# Nanobody designs against a Novosphingobium antibiotic biosynthesis monooxygenase

Target sequence: MLLVIGHLRFPAGARAGVLAALAEITRETRAEPGCLFYDFAEDVLEPDCFRVSEGWRDAEALRGHWASAHMDRFRAAREALGMSERVVTLYETAGPTEI

Starting nanobody, numbered sequentially along the chain: QVQLVESGGGLVQAEGSLRLSCLVSGDDIFYAGMGWYRQAPGKQREFVARIVGSDKTEYADSVRGRFTISKDNSKKTLYLQMGSLQPEDTAVYYCRLVSINEYWGQGTQVTVSS

Here is the predicted structure of the unmutated complex.
């Protein structure tokens, strides 16, 4: 199981367009084979910061996501919306432990 | 850190051929796709060709049948064989690699004279 954790930043004036783009990529990504979860959330203290959490069954599933047509559209949308920062980290895990 | 270095560009007559190379260096072994894009003066960067996964190739309609993308994993090199070149193919050609990050090379100029 692979995790991708991070955040994106955008100009405050782009918020409506950002929310629309995030909703679109979220809907399309959640339908992908091997997507376990895919979530964006606004940071409670920083309204221009959008946090992402992704879970992927294996490396092949994550590669399929990165090479997808909807990811290409999302990359173009991020640039057009003036994304100022993207920090993401990949974690390899043995999988979840239920508590 | 991944770095991409393109080579093989230059000046060529219409109907000529060129082979572009893109050397991939760095420790990122988790690649999703590799491809070529181009940008003519005053235009947006546009898709040319890509390899997705191990062997799926895709081409822009404008180059299908004239260009061939390939890779050599042992040399960490992506190739673009360009045939039947036309003046409209004149552009800076960029290598792109997609993983957790998106990487671009510096570009190599291709100029097709009539």
């Amino acid at each position: 199981m692979l995790l991708v954790i991070g955040h994106l930043r955008f100009p405050a004036g782009a918020r409506a367009g950002v929310l629309a783009a995030l909703a679109e990529i979220t809907r399309e990504t959640r339908a992908e084979p091997g997507c376990l979860f895919y979530d964006f959330a606004e940071d409670v203290l920083e309204p221009d910061c959008f946090r992402v959490s992704e879970g992927w069954r294996d490396a092949e599933a994550l590669r399929g996501h990165w090479a997808s047509a909807h990811m290409d559209r999302f990359r173009a949308a991020r640039e057009a919306l003036g994304m100022s920062e993207r920090v993401v980290t990949l974690y390899e895990t043995a999988g979840p432990t239920e508590i | 850190q991944v770095q991409l270095v393109e080579s093989g560009g230059g000046l060529v007559q219409a109907e000529g051929s060129l082979r572009l190379s893109c050397l991939v260096s760095g420790d990122d072994i988790f690649y999703a796709g590799m491809g070529w894009y181009r940008q003519a003066p005053g235009k947006q960067r546009e898709f040319v060709a890509r390899i997705v996964g191990s062997d799926k190739t895709e081409y822009a309609d404008s180059v299908r049948g004239r260009f061939t993308i390939s890779k050599d994993n042992s040399k960490k090199t992506l190739y673009l064989q360009m045939g039947s070149l036309q003046p409209e193919d004149t552009a800076v050609y960029y290598c792109r690699l997609v993983s957790i990050n998106e990487y671009w090379g510096q570009g190599t100029q291709v100029t097709v004279s009539s």

All structures and outcomes here are computed predictions, not laboratory measurements.

## 1. S99R and I100T

The predicted effect of S99R with I100T, both in the nanobody's CDR3, is negative. Neither this design nor the start is placed reliably on the target, so contacts cannot explain the decline.

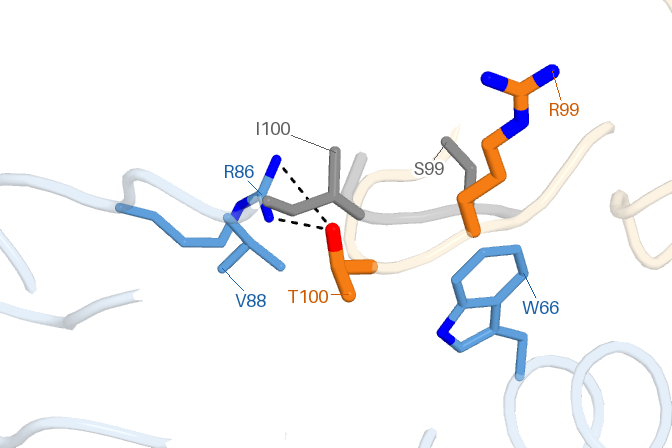
S99R and I100T near target W66, R86 and V88, with the old binder overlaid on the new pose (old side chains gray, new orange, target blue). Each close-up shows one of several predicted models, with close polar atoms joined by dashes; some don't hold up in repeat predictions, and the text doesn't count them.

## 2. V98L

V98L in CDR3 is predicted to boost binding. The nanobody now has a well-defined pose, with L98 against the target's helical A67. Leucine's longer reach may help it meet this small nonpolar residue. V98L is carried forward.

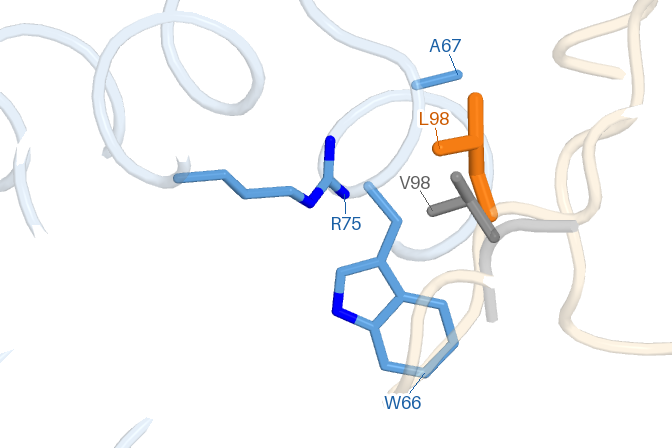
V98L beside target W66, A67 and R75.

## 3. L98Q

L98Q is predicted to diminish binding sharply. The pose that set leucine against target A67 becomes uncertain. Glutamine's polar amide probably finds a methyl group a poor partner.

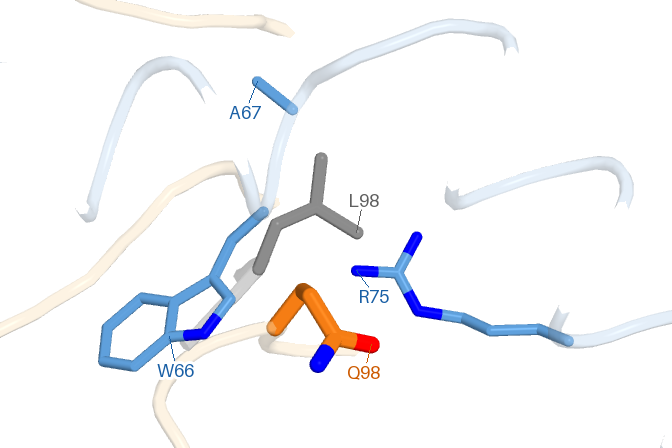
L98Q with target W66, A67 and R75.

## 4. G53A and S54A

For G53A with S54A in CDR2, the predicted effect is negative. Both original residues graze target E60, and G53 also brushes R63. Such light contacts do not explain why the pose becomes unreliable.

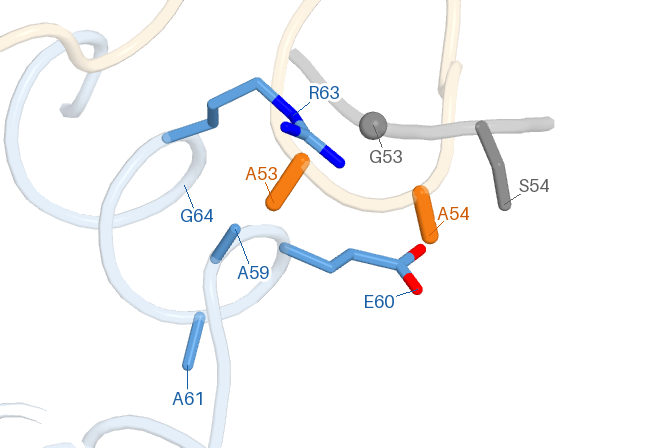
G53A and S54A overlaid on the earlier pose, near target E60, R63 and G64.

## 5. S99T and N101D

Pairing S99T with N101D in CDR3 has a strongly negative predicted effect. Beforehand, S99 rests against target W66 and N101 hydrogen-bonds to R86; afterward, no dependable pose remains. Aspartate might seem a natural partner for arginine, but its effect cannot be separated from that of threonine's added branch.

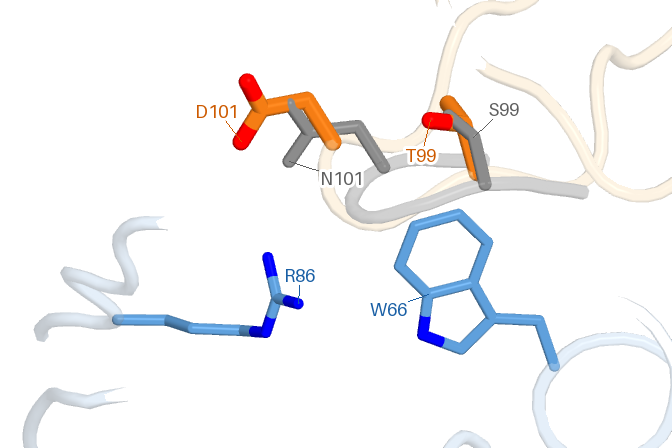
S99T and N101D near target W66 and R86.

## 6. G53Q and I100M

G53Q with I100M is predicted to diminish binding, and the placement becomes doubtful. G53 lies lightly against target E60 and R63, while I100 nestles against W66, V88 and T89 and makes a backbone hydrogen bond to R86. Flexible methionine may fit less snugly, though the larger residue at 53 could also be responsible.

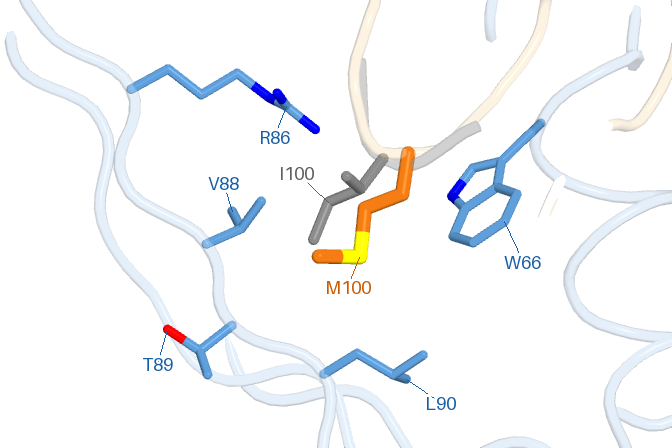
I100M among target W66, R86, V88, T89 and L90.

## 7. I100P

The predicted effect of I100P is strongly negative. The model can no longer settle on a pose. Proline restricts the loop and lacks a backbone NH, which could disturb both the hydrogen bond to target R86 and the nonpolar contacts isoleucine makes.

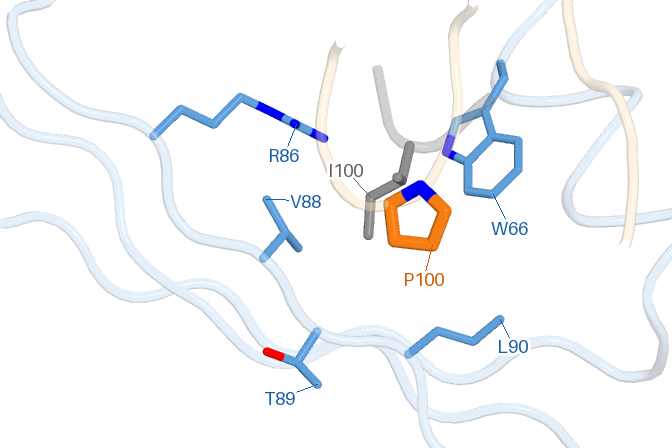
I100P near target W66, R86 and V88.

## 8. I100W

I100W is predicted to diminish binding greatly. It too leaves the pose unresolved. Tryptophan is probably too bulky for isoleucine's place by target W66 and V88, suggesting that shape matters here as well as hydrophobicity.

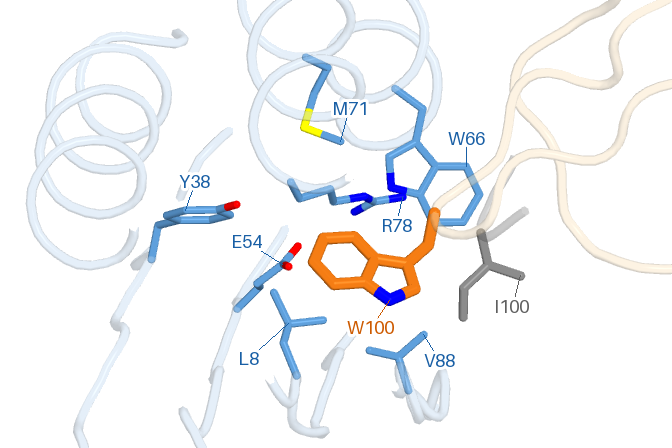
I100W with surrounding target residues, including W66, M71, R78 and V88.

## 9. S54T and N101V

Together, S54T and N101V have a large negative predicted effect. No trustworthy pose emerges. Valine cannot reproduce asparagine's side-chain hydrogen bonding at target R86, a plausible cause given that S54 only skims E60, but neither replacement is tested alone.

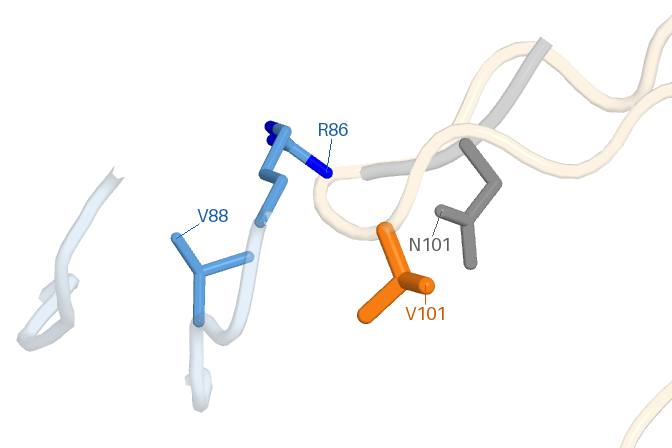
N101V beside target R86 and V88.

## 10. Y31H

Y31H in CDR1 leaves predicted binding about the same. Y31 contacts target L2, A59, W66, L90 and E92 and hydrogen-bonds to E92, whereas histidine only brushes R63 and W66.

The pose shifts, costing the nanobody F30's backbone hydrogen bond to R63 and R96's salt bridge with D72. However, F30 now leans on target L62, R63 and W66, which may compensate. The best design so far keeps tyrosine.

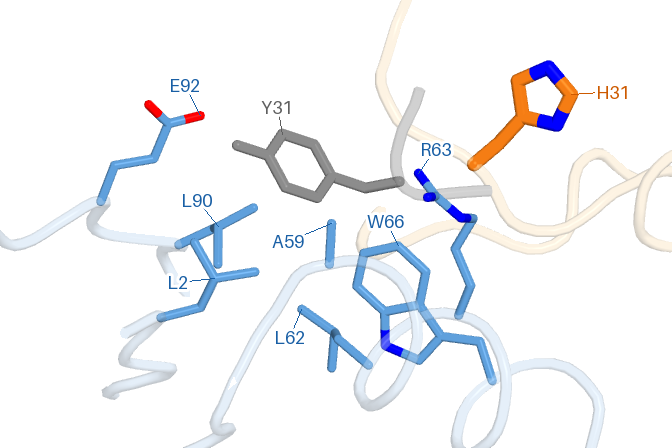
Y31H among target L2, A59, R63, W66, L90 and E92.

## 11. Y31F and S99Y

Y31F with S99Y is predicted to diminish binding substantially. Phenylalanine lacks the hydroxyl suited to target E92, tyrosine puts a large ring where serine meets W66, and the placement turns unreliable. Since design 10 tolerates losing the E92 bond, crowding at 99 is a reasonable but unproven explanation.

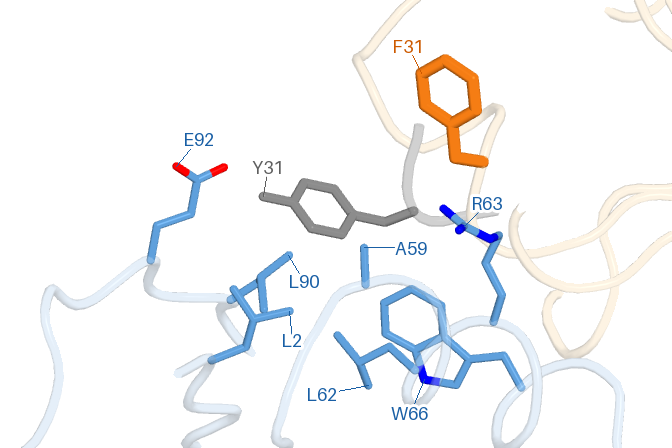
Y31F overlaid on the earlier pose, near target L2, W66, L90 and E92.

## 12. S54A and L98Q

The predicted effect of S54A with L98Q is strongly negative. With the pose uncertain, neither the contact with target A67 nor the faint one with E60 can be traced. L98Q alone causes a comparable decline, so this says little about S54A.

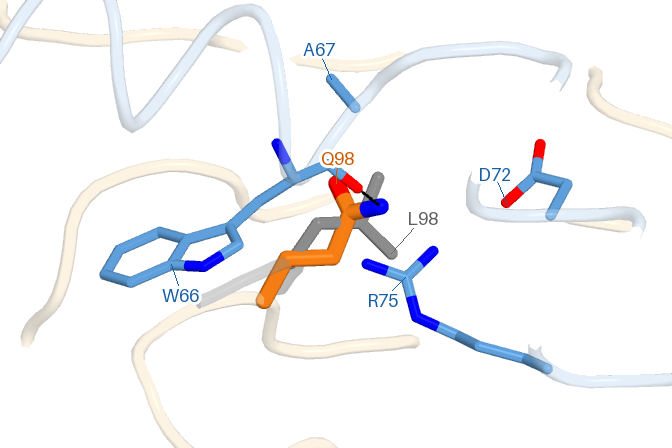
L98Q near target W66, A67, D72 and R75.

## 13. V52E

V52E in CDR2 is predicted to diminish binding severely. Valine sits against target A67, while the glutamate design has no clear placement. Burying a charge beside that nonpolar residue is probably costly, even with R63 nearby.

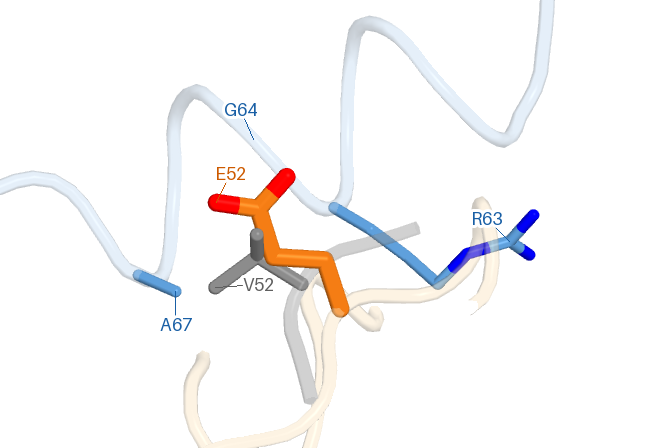
V52E overlaid on the earlier pose, beside target R63, G64 and A67.

## 14. G33V and G53S

G33V in CDR1 with G53S in CDR2 has a strongly positive predicted effect. Where G33 only grazes target R63, valine presses against R63 and A67. S53 makes fuller contact with E60 than glycine does. Both plausibly fill gaps along the helix, though their shares of the gain are unknown.

Elsewhere, nanobody L98 trades A67 for R75, I100 leaves T89, and the R96 salt bridge with D72 is lost. Both replacements join the best design so far.

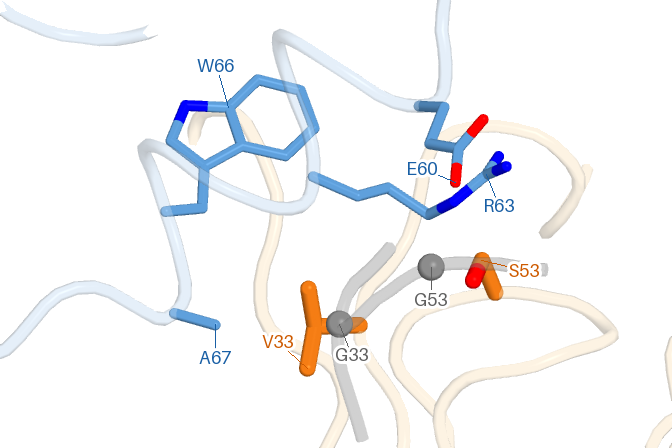
G33V and G53S against target E60, R63, W66 and A67.

## 15. V33Q and I100V

V33Q with I100V is predicted to diminish binding steeply, leaving no reliable pose. Glutamine brings a polar group to valine's site by target R63 and A67. Meanwhile, valine shortens the side chain at 100, where isoleucine now reaches V4, W66, V88 and L90. Either change could spoil the fit.

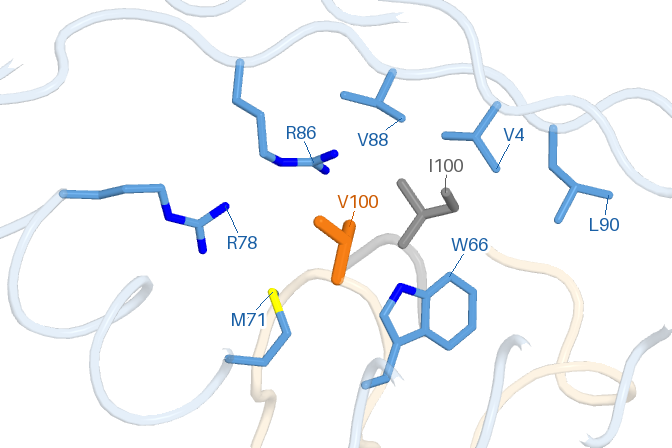
I100V among target V4, W66, R86, V88 and L90.

## 16. Y31P and R50V

For Y31P with R50V, the predicted effect is heavily negative, and the pose is again in doubt. Proline removes the ring lying by target L2, W66 and L90 and may bend CDR1. In CDR2, valine cannot reproduce R50's hydrogen bond to the A67 backbone. The two effects cannot be separated.

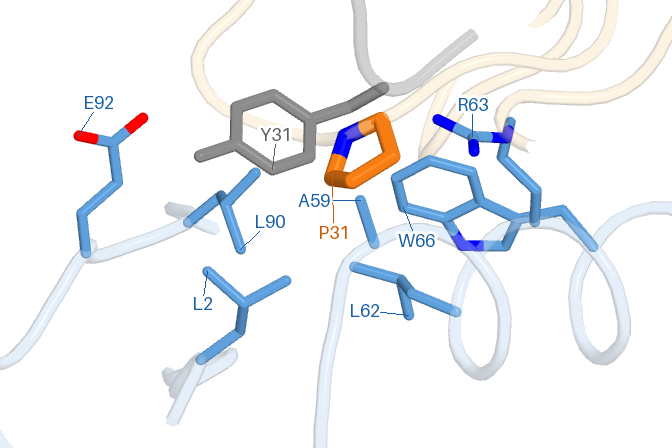
Y31P overlaid on the earlier pose, near target L2, A59, W66, L90 and E92.

## 17. V52I and L98A

V52I with L98A is predicted to boost binding. I52 keeps valine's contact and backbone hydrogen bond with target R63, while A98 only skims W66 and R75, which leucine touches more fully.

Nanobody V33 now reaches W66, S99 gains a backbone hydrogen bond to W66, and R96 regains its salt bridge with D72. Y31 loses contact with W66, and R50 loses its bond to A67. A smaller residue at 98 may let CDR3 settle better, though V52I could contribute. Both replacements are kept.

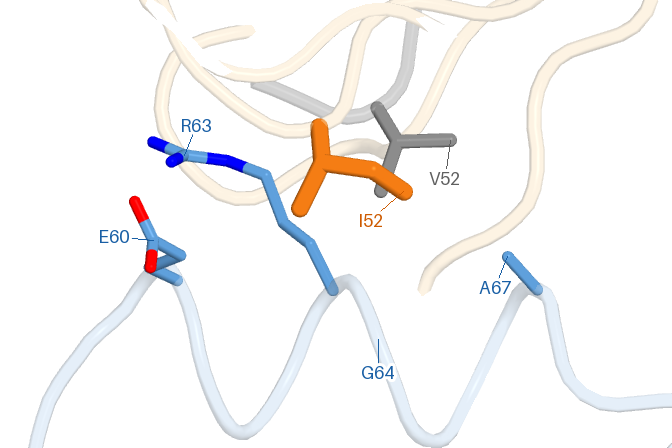
V52I beside target E60, R63, G64 and A67.

## 18. S99N

The predicted effect of S99N is negative. Asparagine still touches target W66, but the backbone hydrogen bond at 99 switches from W66 to R75. Nanobody I100 gains backbone bonds to R75 and R78 while losing its bond to R86 and its contact with W66. Y31 regains W66, and S53 loses its close fit with E60. The larger side chain appears to displace CDR3, and the new bonds do not seem to repay the losses.

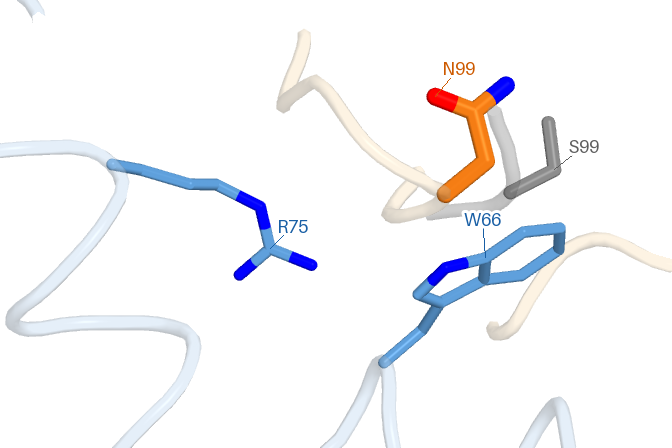
S99N near target W66 and R75.

## The resulting nanobody

Design 17 is the best overall, with a confidently modelled interface and far better predicted binding than the start. It carries G33V, V52I, G53S and V98A, the last by way of leucine.

Final sequence: QVQLVESGGGLVQAEGSLRLSCLVSGDDIFYAVMGWYRQAPGKQREFVARIISSDKTEYADSVRGRFTISKDNSKKTLYLQMGSLQPEDTAVYYCRLASINEYWGQGTQVTVSS

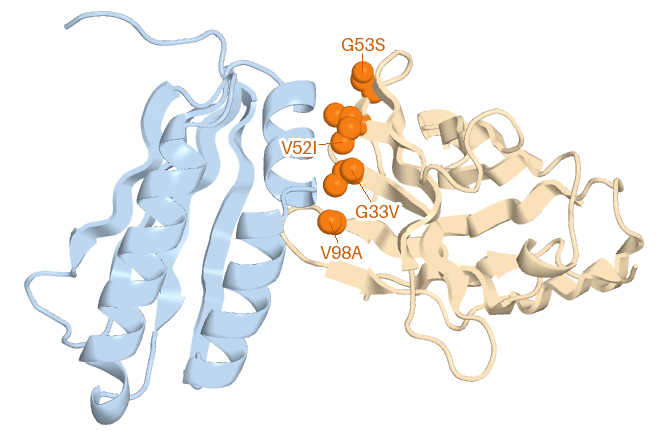
The final complex, with the target pale blue, the nanobody pale orange and side chains that differ from the start as orange spheres.

## What this target wants

The predictions favor compact side chains along the target helix bearing E60, R63, W66 and A67. On the nanobody, that means valine at 33, valine or isoleucine at 52, and serine at 53, which hydrogen-bonds to E60 in the final model. Residues 30, 32 and 52 hold target R63 through backbone hydrogen bonds.

In CDR3, they favor nonpolar leucine or alanine at 98, with alanine tested only alongside V52I, and small serine at 99 against W66. Isoleucine at 100 links W66 to the strand residues V88 and L90. N101 hydrogen-bonds to target R86, and R96 pairs with D72. In CDR1, Y31 covers target L2, A59, L90 and E92, although histidine does about as well in a shifted pose.

The clearest replacements to avoid, each predicted to diminish binding on its own, are glutamate at 52, glutamine at 98, asparagine at 99, and proline or tryptophan at 100. Evidence against the others comes only from pairs. Like charges also remain close together, with untested effects: nanobody D55 near target E60, K71 near R63, R96 near R75, and E102 near D72.